An exposed beta strand flanked by hydrophobic side chains and a charged helix sets a binder a mixed chemical problem. Backbone groups need hydrogen bonds, greasy surfaces need cover, and charges need either partners or water. The target here, a bacterial dinitrogenase iron-molybdenum cofactor biosynthesis domain-containing protein, presents such a site to a nanobody.

Target sequence: MPATLLIPLYRDEVAPRFDLAGEVLLVTLDAEGTETERSSVVLAHASSEDICRMALEEKVRTVICSGIDEEFWQYLRWKRIEVIDNVIGPVEEALRRHAAGMLRSGDILFHREGA

Starting nanobody: DVQLVESGGGLVQPGGSLRLSCAASGRISSSYSLGWFRQAPGKEREFIGAIRLSGDRKYYALSEKGRFTISRDNSKNTLYLQMNSLRPEDTAVYYCAAGRGPRISGGDYDYWGQGTLVTVSS

Computed backbone of the complex, before any changes:
Amino acid sequence: MPATLLIPLYRDEVAPRFDLAGEVLLVTLDAEGTETERSSVVLAHASSEDICRMALEEKVRTVICSGIDEEFWQYLRWKRIEVIDNVIGPVEEALRRHAAGMLRSGDILFHREGA
Amino acid sequence: DVQLVESGGGLVQPGGSLRLSCAASGRISSSYSLGWFRQAPGKEREFIGAIRLSGDRKYYALSEKGRFTISRDNSKNTLYLQMNSLRPEDTAVYYCAAGRGPRISGGDYDYWGQGTLVTVSS
């Protein structure tokens, strides 16, 4: 099944705060899990409510984020959207791990070899 | 009934700039987006970016990051595409579209213009 991922952005990293992200990355995967498209979304103002609304409108299957308030975490899950939260680090590494089935809530992606 | 008419295409030198316009007529729901696509010879149609008519967000394809800017004049119901630092690979027919699919896939767009040709060549 094709799938859309939503990732709040801060520069090249997963945004530290869901409610303060002014930019979001949307990534579309095909049925094989291969990325087919991606786009950035610039919000008129940062808002957890607006990001959640976008997730519904874009038929997002999975949100990858860092800090997110409990209210919005519960809302997304109630809407049957997977939430992988408390992810810290570069967006490209988060995407790589997700494609490999290895991304988990709480992952810290900045670690060095042998850390 | 919605009609979209693109204008502003033409021949431009590499490194140059061009602004495309899309005049939208008819009643369009505020839940719709106005967007830009392009299609180069022999290639699939490509999403460039879109603006929700509600005004709350803009979408950009990452391949065009920093070079292209989408804006809208609400009083004139006109969508603009500002293209800077143009390259020969930007040569394409550029289409304006309107639809409920705020992004990426052209299948989510209900209305299309006829397109305007942009040629980037020395």

Numbering runs sequentially along each chain and follows no antibody scheme. Every structure and binding outcome here is predicted by computation, and none is measured.

At the start, the binder's Asp56, Lys58 and Tyr60 pair backbone to backbone with the target's Ala44, Val42 and Ser40. Nearby side chains in the binder's CDR2 loop reach the target's helix, while CDR3 meets target Glu37 and Glu58. Each design is made from the baseline, the best design so far, and compared with it.

Is Asp56Asn + Tyr59Glu + Ile104Leu predicted to bind better than the baseline, worse, or the same?

Prediction: Far worse. In the baseline, binder Asp56 bonds to the backbone of target Ala44, and binder Ile104 rests against target Glu37. Binder Tyr59 covers the target's Leu26, Val41 and Glu58 and hydrogen-bonds to that glutamate. The variant has no reliable placement. A new carboxylate beside target Glu58 is a plausible cause, though the edits cannot be separated.

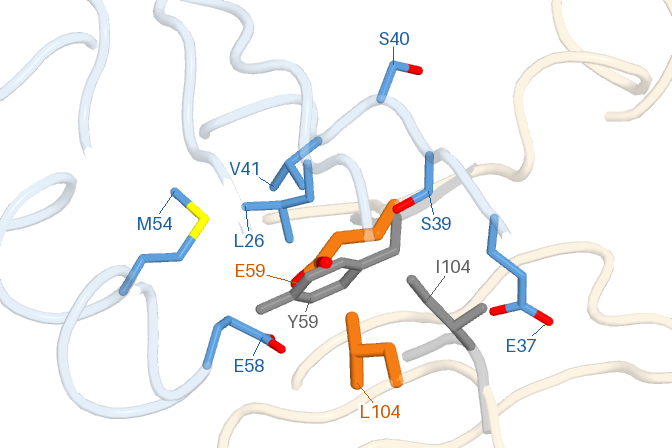
Tyr59Glu and Ile104Leu are laid onto the baseline pose, with old side chains gray, new ones orange, and target residues, including Leu26, Glu37 and Glu58, blue. These views use one predicted model apiece and draw its polar contacts as dashes; the text follows the consensus of the predictions, so the two can differ.

Does Tyr59Trp look like a gain or a loss for binding?

Prediction: Seemingly a large loss. Tryptophan keeps this CDR2 position aromatic, yet no convincing complex forms. Its larger ring may fit poorly over target Leu26 and Val41, and it lacks the hydroxyl that tyrosine can offer target Glu58.

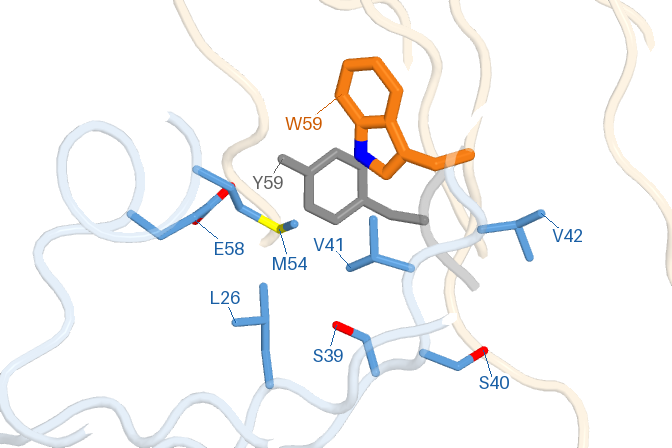
Tyr59Trp is laid onto the baseline pose near target Leu26, Val41 and Glu58.

Is predicted binding lost with Arg57Ile?

Prediction: Yes, it declines sharply. Binder Arg57 lies across the target's Val41, Leu43 and Met54 and forms a salt bridge with target Glu57, despite the like charge of target Arg53 nearby. With isoleucine, the binder finds no dependable position. A short, branched side chain presumably gives up reach as well as charge.

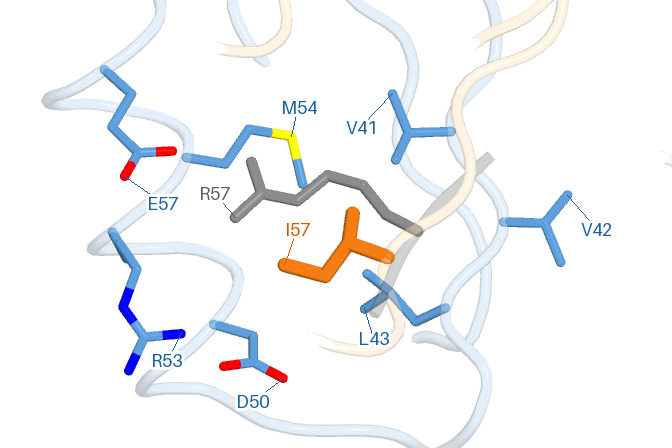
Arg57Ile is shown with target Val41, Leu43, Met54 and Glu57.

Would you expect Arg57Leu + Tyr59Gln to loosen the binder's hold?

Prediction: Yes, it loosens greatly. Both original side chains cover target Val41, and each has a polar link to a glutamate on the target's helix. Leucine cannot form a salt bridge and glutamine has no ring, but the variant's placement is too uncertain to show which matters more.

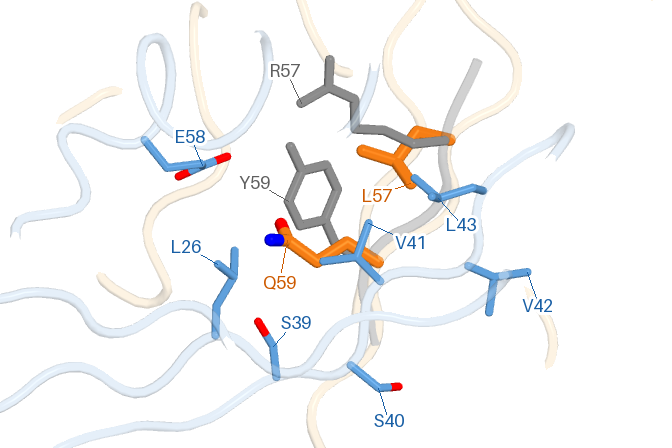
Arg57Leu + Tyr59Gln is laid onto the baseline pose near target Val41, Leu43 and Glu58.

Should Asp56Glu + Arg57Lys bind better than the baseline, worse, or the same?

Prediction: Far worse. Both charges are conserved, yet no trustworthy pose remains to support the backbone bond to target Ala44 or the salt bridge to target Glu57. Shape may matter here, since lysine lacks arginine's flat end group, although the longer acid could also be responsible.

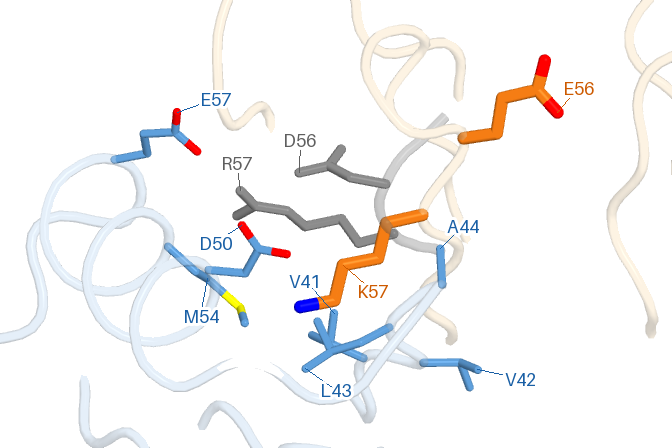
Asp56Glu + Arg57Lys is laid onto the baseline pose near target Ala44, Met54 and Glu57.

Is Arg52His + Arg57His + Tyr59Trp a likely gain or loss for binding?

Prediction: Seemingly a heavy loss. Both binder arginines pair with target Glu57, a job for which the shorter, mostly neutral histidine is poorly suited. No clear binding mode emerges. Because Tyr59Trp has that effect alone, this design says little about the histidines.

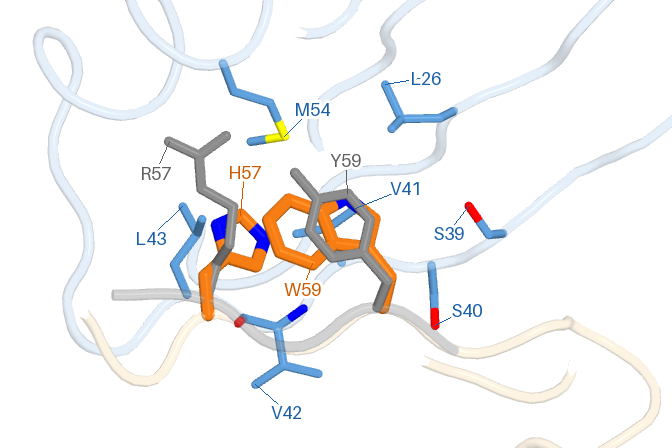
Arg57His and Tyr59Trp are laid onto the baseline pose near target Leu26, Val41 and Met54.

Is modelled binding lost with Arg52Asn + Gly55Phe + Arg57Val?

Prediction: Yes, it falls steeply. The arginines that pair with target Glu57 are gone, and a bulky ring replaces binder Gly55, which only grazes target Ala44. The variant cannot be placed with confidence. One reading is that nothing makes up for the missing charge or the surface that valine leaves uncovered.

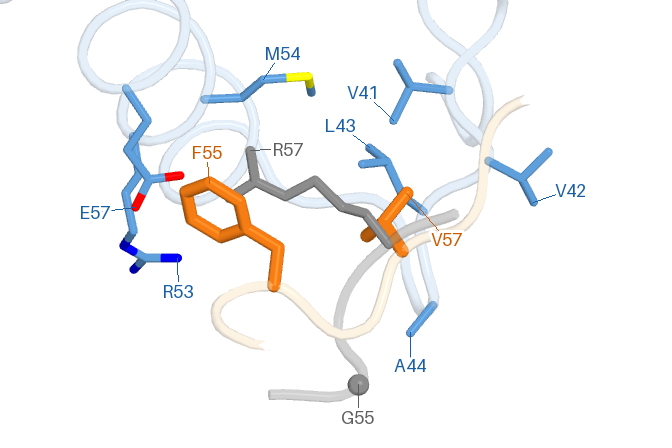
Gly55Phe and Arg57Val are laid onto the baseline pose near target Ala44, Arg53 and Glu57.

Would you expect Tyr59Phe + Pro102Ala to loosen the hold on the target?

Prediction: Yes, it loosens severely. Both original residues lean on target Glu58, the proline from CDR3. Phenylalanine drops the hydrogen-bonding hydroxyl and alanine offers less surface. Either could explain why no reliable complex appears.

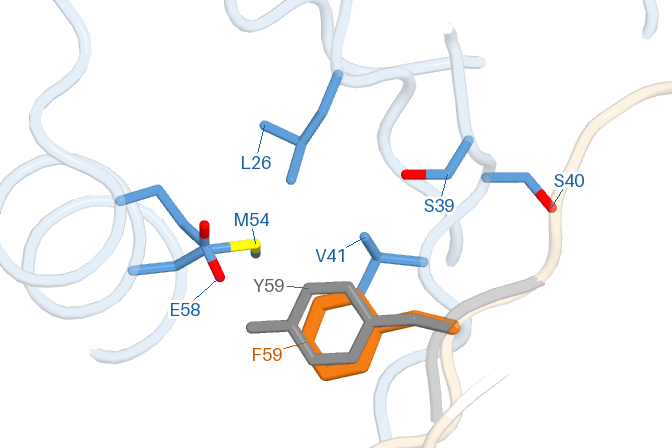
Tyr59Phe is laid onto the baseline pose near target Leu26, Val41 and Glu58.

Is Lys58Ile predicted to bind better than the baseline, worse, or the same?

Prediction: Better. This CDR2 position keeps its backbone bond to target Val42. Elsewhere, binder Ser105 gains a hydrogen bond to target Glu37, and binder Leu62 loses contact with target Ser39. The unchanged local contact does not explain the gain, though beta-branched isoleucine may steady the strand shape needed for pairing. Lys58Ile joins the baseline.

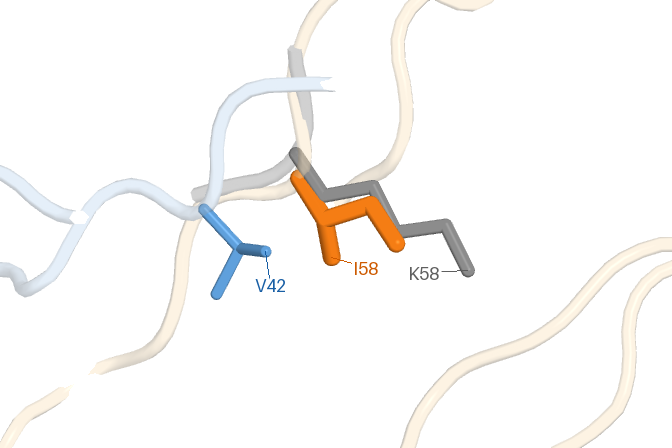
Lys58Ile is shown with target Val42.

Does Arg52Asn + Gly55Arg + Arg57Trp look like a gain or a loss for binding?

Prediction: Seemingly a gain. Binder Asn52 makes no lasting contact, but the new Arg55 takes over the salt bridge to target Glu57, lying against target Arg53 despite their like charges. Binder Trp57 spreads across the target's Val41, Leu43, Asp50, Arg53, Met54 and Glu57, while the backbone bond from binder Asp56 to target Ala44 disappears.

The earlier Arg52Asn + Gly55Phe + Arg57Val design supplies neither a replacement charge nor a broad side chain at binder position 57. The contrast suggests that charge pairing and surface cover can be divided between residues, though no single edit can take the credit. All three enter the baseline.

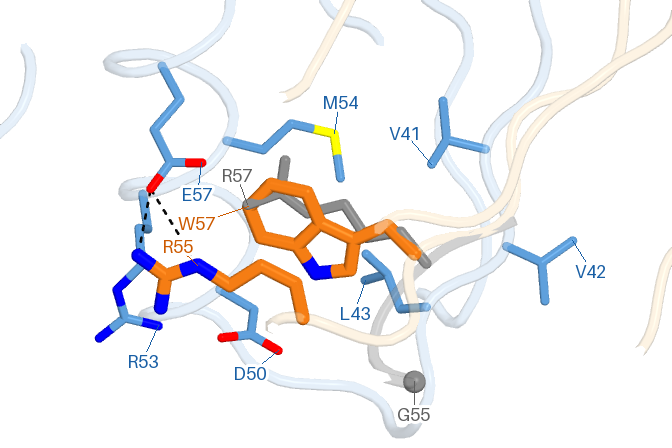
Gly55Arg and Arg57Trp are shown with target Leu43, Arg53, Met54 and Glu57.

Is predicted binding lost with Ile104Leu?

Prediction: No, it is roughly preserved. In the current baseline, this CDR3 isoleucine sits against target Leu26, whereas leucine only brushes the target's Thr28, Glu37 and Ser39. The exact packing here seems to matter little. The baseline keeps Ile104.

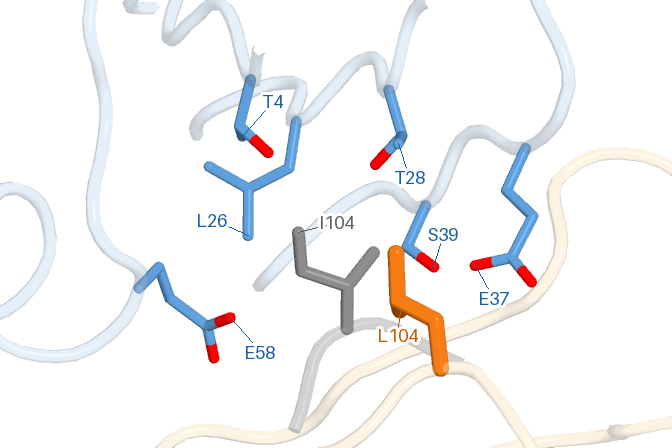
Ile104Leu is shown with target Leu26, Thr28, Glu37 and Ser39.

Would you expect Trp57Tyr to loosen the binder's hold?

Prediction: Yes, it loosens greatly. Binder Trp57 spans from target Val41 and Leu43 to the helix around target Met54, while the tyrosine variant has no credible docking position. Being aromatic is apparently insufficient, and the broader, less polar indole may be what suits this patch.

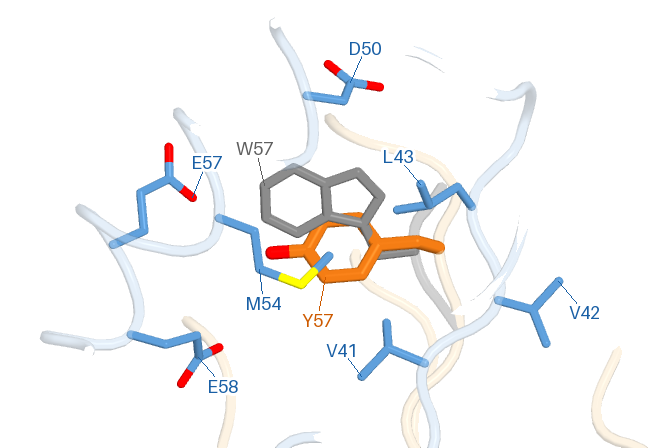
Trp57Tyr is laid onto the baseline pose near target Val41, Leu43 and Met54.

Should Trp57Met + Tyr59Trp + Ser105His bind better than the baseline, worse, or the same?

Prediction: Far worse. Binder Met57 still meets the target's Val41, Asp50 and Met54 but gives up its Leu43, Arg53 and Glu57. Binder Trp59 picks up target Met54 while losing target Leu26 and the hydrogen bond to target Glu58. Binder His105 loses serine's faint touch on target Glu37. New salt bridges from binder Arg103 to target Glu57 and Glu58 apparently cannot compensate.

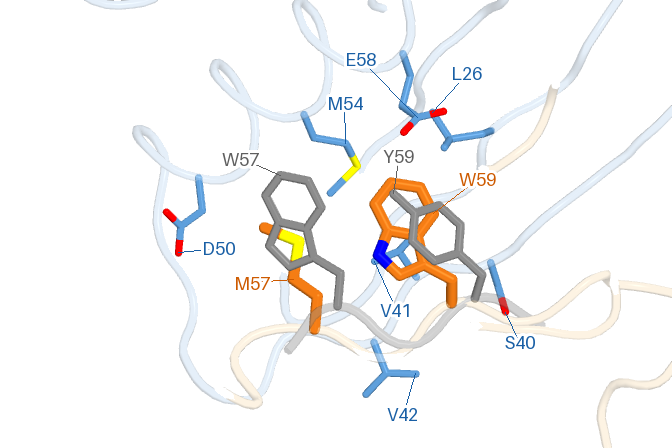
Trp57Met and Tyr59Trp are shown with target Val41, Asp50, Met54 and Glu58.

Is Asp56Leu + Tyr59Leu + Ser105Lys a likely gain or loss for binding?

Prediction: Seemingly a loss. Binder position 56 stays marginal to the interface. Binder Leu59 touches target Ser39 and Val41 but no longer reaches target Leu26 or Glu58, and binder Trp57 slips off target Glu57. Binder Lys105 and Arg103 gain salt bridges to target Glu37 and Glu58, respectively, but these seem worth less than the contacts surrendered.

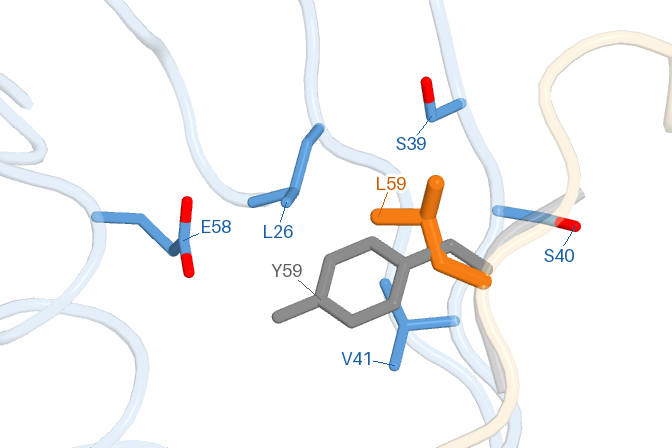
Tyr59Leu is shown with target Leu26, Ser39, Val41 and Glu58.

Is modelled binding lost with Tyr59His?

Prediction: Yes, it declines. Histidine retains target Val41 but loses target Leu26, along with both the packing and the hydrogen bond at target Glu58. This lone edit supports the idea that tyrosine's length lets it cover the hydrophobic patch and reach the acid at once.

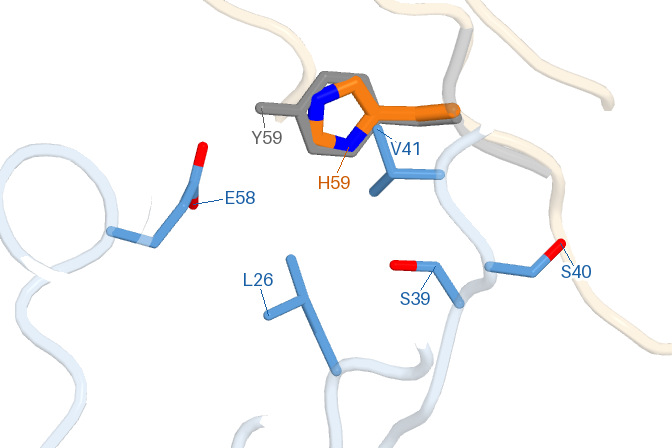
Tyr59His is shown with target Leu26, Val41 and Glu58.

Would you expect Ile58Ser + Tyr59Asn + Ser105Lys to loosen the hold on the target?

Prediction: Yes, it loosens drastically, leaving no well-defined complex. Serine may give less support to the pairing with target Val42, and asparagine is probably too short to replace tyrosine. Ser105Lys, beside target Glu37, allows a bound pose in an earlier design, so suspicion falls on the CDR2 edits, without proof.

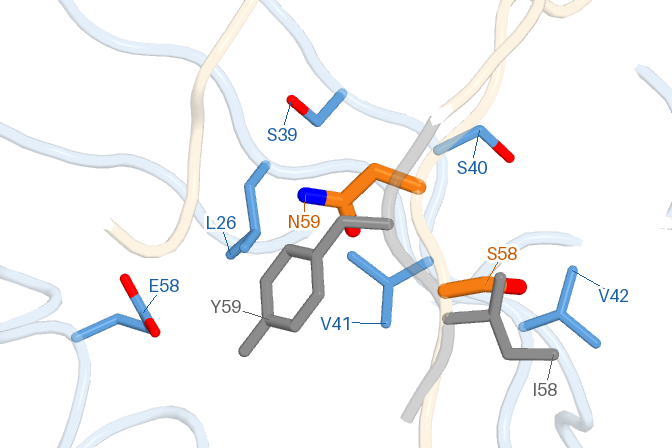
Ile58Ser and Tyr59Asn are laid onto the baseline pose near target Val41, Val42 and Glu58.

Is Gly101Thr + Gly106Leu predicted to bind better than the baseline, worse, or the same?

Prediction: Far better. Neither CDR3 glycine has a steady contact, nor does the new Thr101, and binder Leu106 merely skims target Pro2. The gains lie elsewhere: binder Arg103 hydrogen-bonds to target Thr4 and Thr28, and binder Tyr59 adds contact with target Ser39. Replacing flexible glycines may settle the loop in a useful shape, though either edit could be responsible. Both are kept.

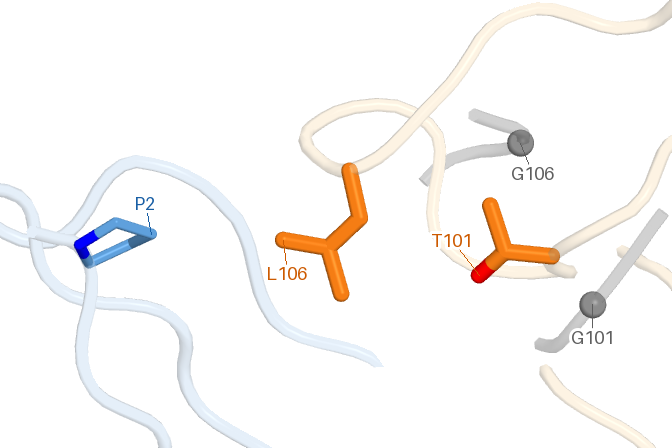
Gly101Thr + Gly106Leu is shown near target Pro2, with the old binder laid onto the new pose.

The best design overall carries Arg52Asn + Gly55Arg + Arg57Trp + Lys58Ile + Gly101Thr + Gly106Leu. It is predicted to bind far better than the start, and its interface is modelled with confidence.

Final sequence: DVQLVESGGGLVQPGGSLRLSCAASGRISSSYSLGWFRQAPGKEREFIGAINLSRDWIYYALSEKGRFTISRDNSKNTLYLQMNSLRPEDTAVYYCAAGRTPRISLGDYDYWGQGTLVTVSS

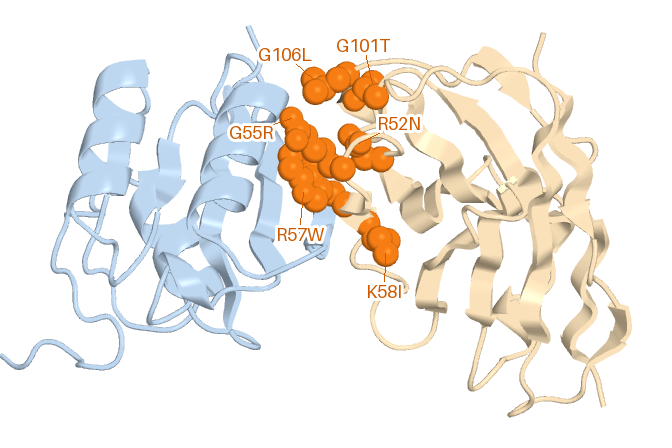
The whole final complex shows the target in pale blue and the binder in pale orange, with side chains that differ from the start as orange spheres.

The predictions favor a binder that pairs its backbone with the target's Val42 and Ser40 through positions 58 and 60, with isoleucine preferred to lysine at 58. On either side, they favor a specific aromatic residue: binder Trp57 for broad cover of target Leu43 and the helix around Met54, and binder Tyr59 to lie over target Leu26 and Val41 while hydrogen-bonding to target Glu58. Every baseline also gives target Glu57 an arginine partner, ultimately from binder position 55.

In CDR3, the favored design has threonine and leucine in place of the glycines at 101 and 106. Its Arg103 reaches the target's Thr4, Thr28 and Glu58, and its Ile104 and Ser105 hydrogen-bond to target Glu37. Binder position 104 tolerates leucine where it is tried.

The predictions argue against replacing binder Tyr59, shrinking binder position 57, or leaving target Glu57 without a positive partner. They also suggest that extra salt bridges from CDR3 are a poor trade for a close fit in CDR2.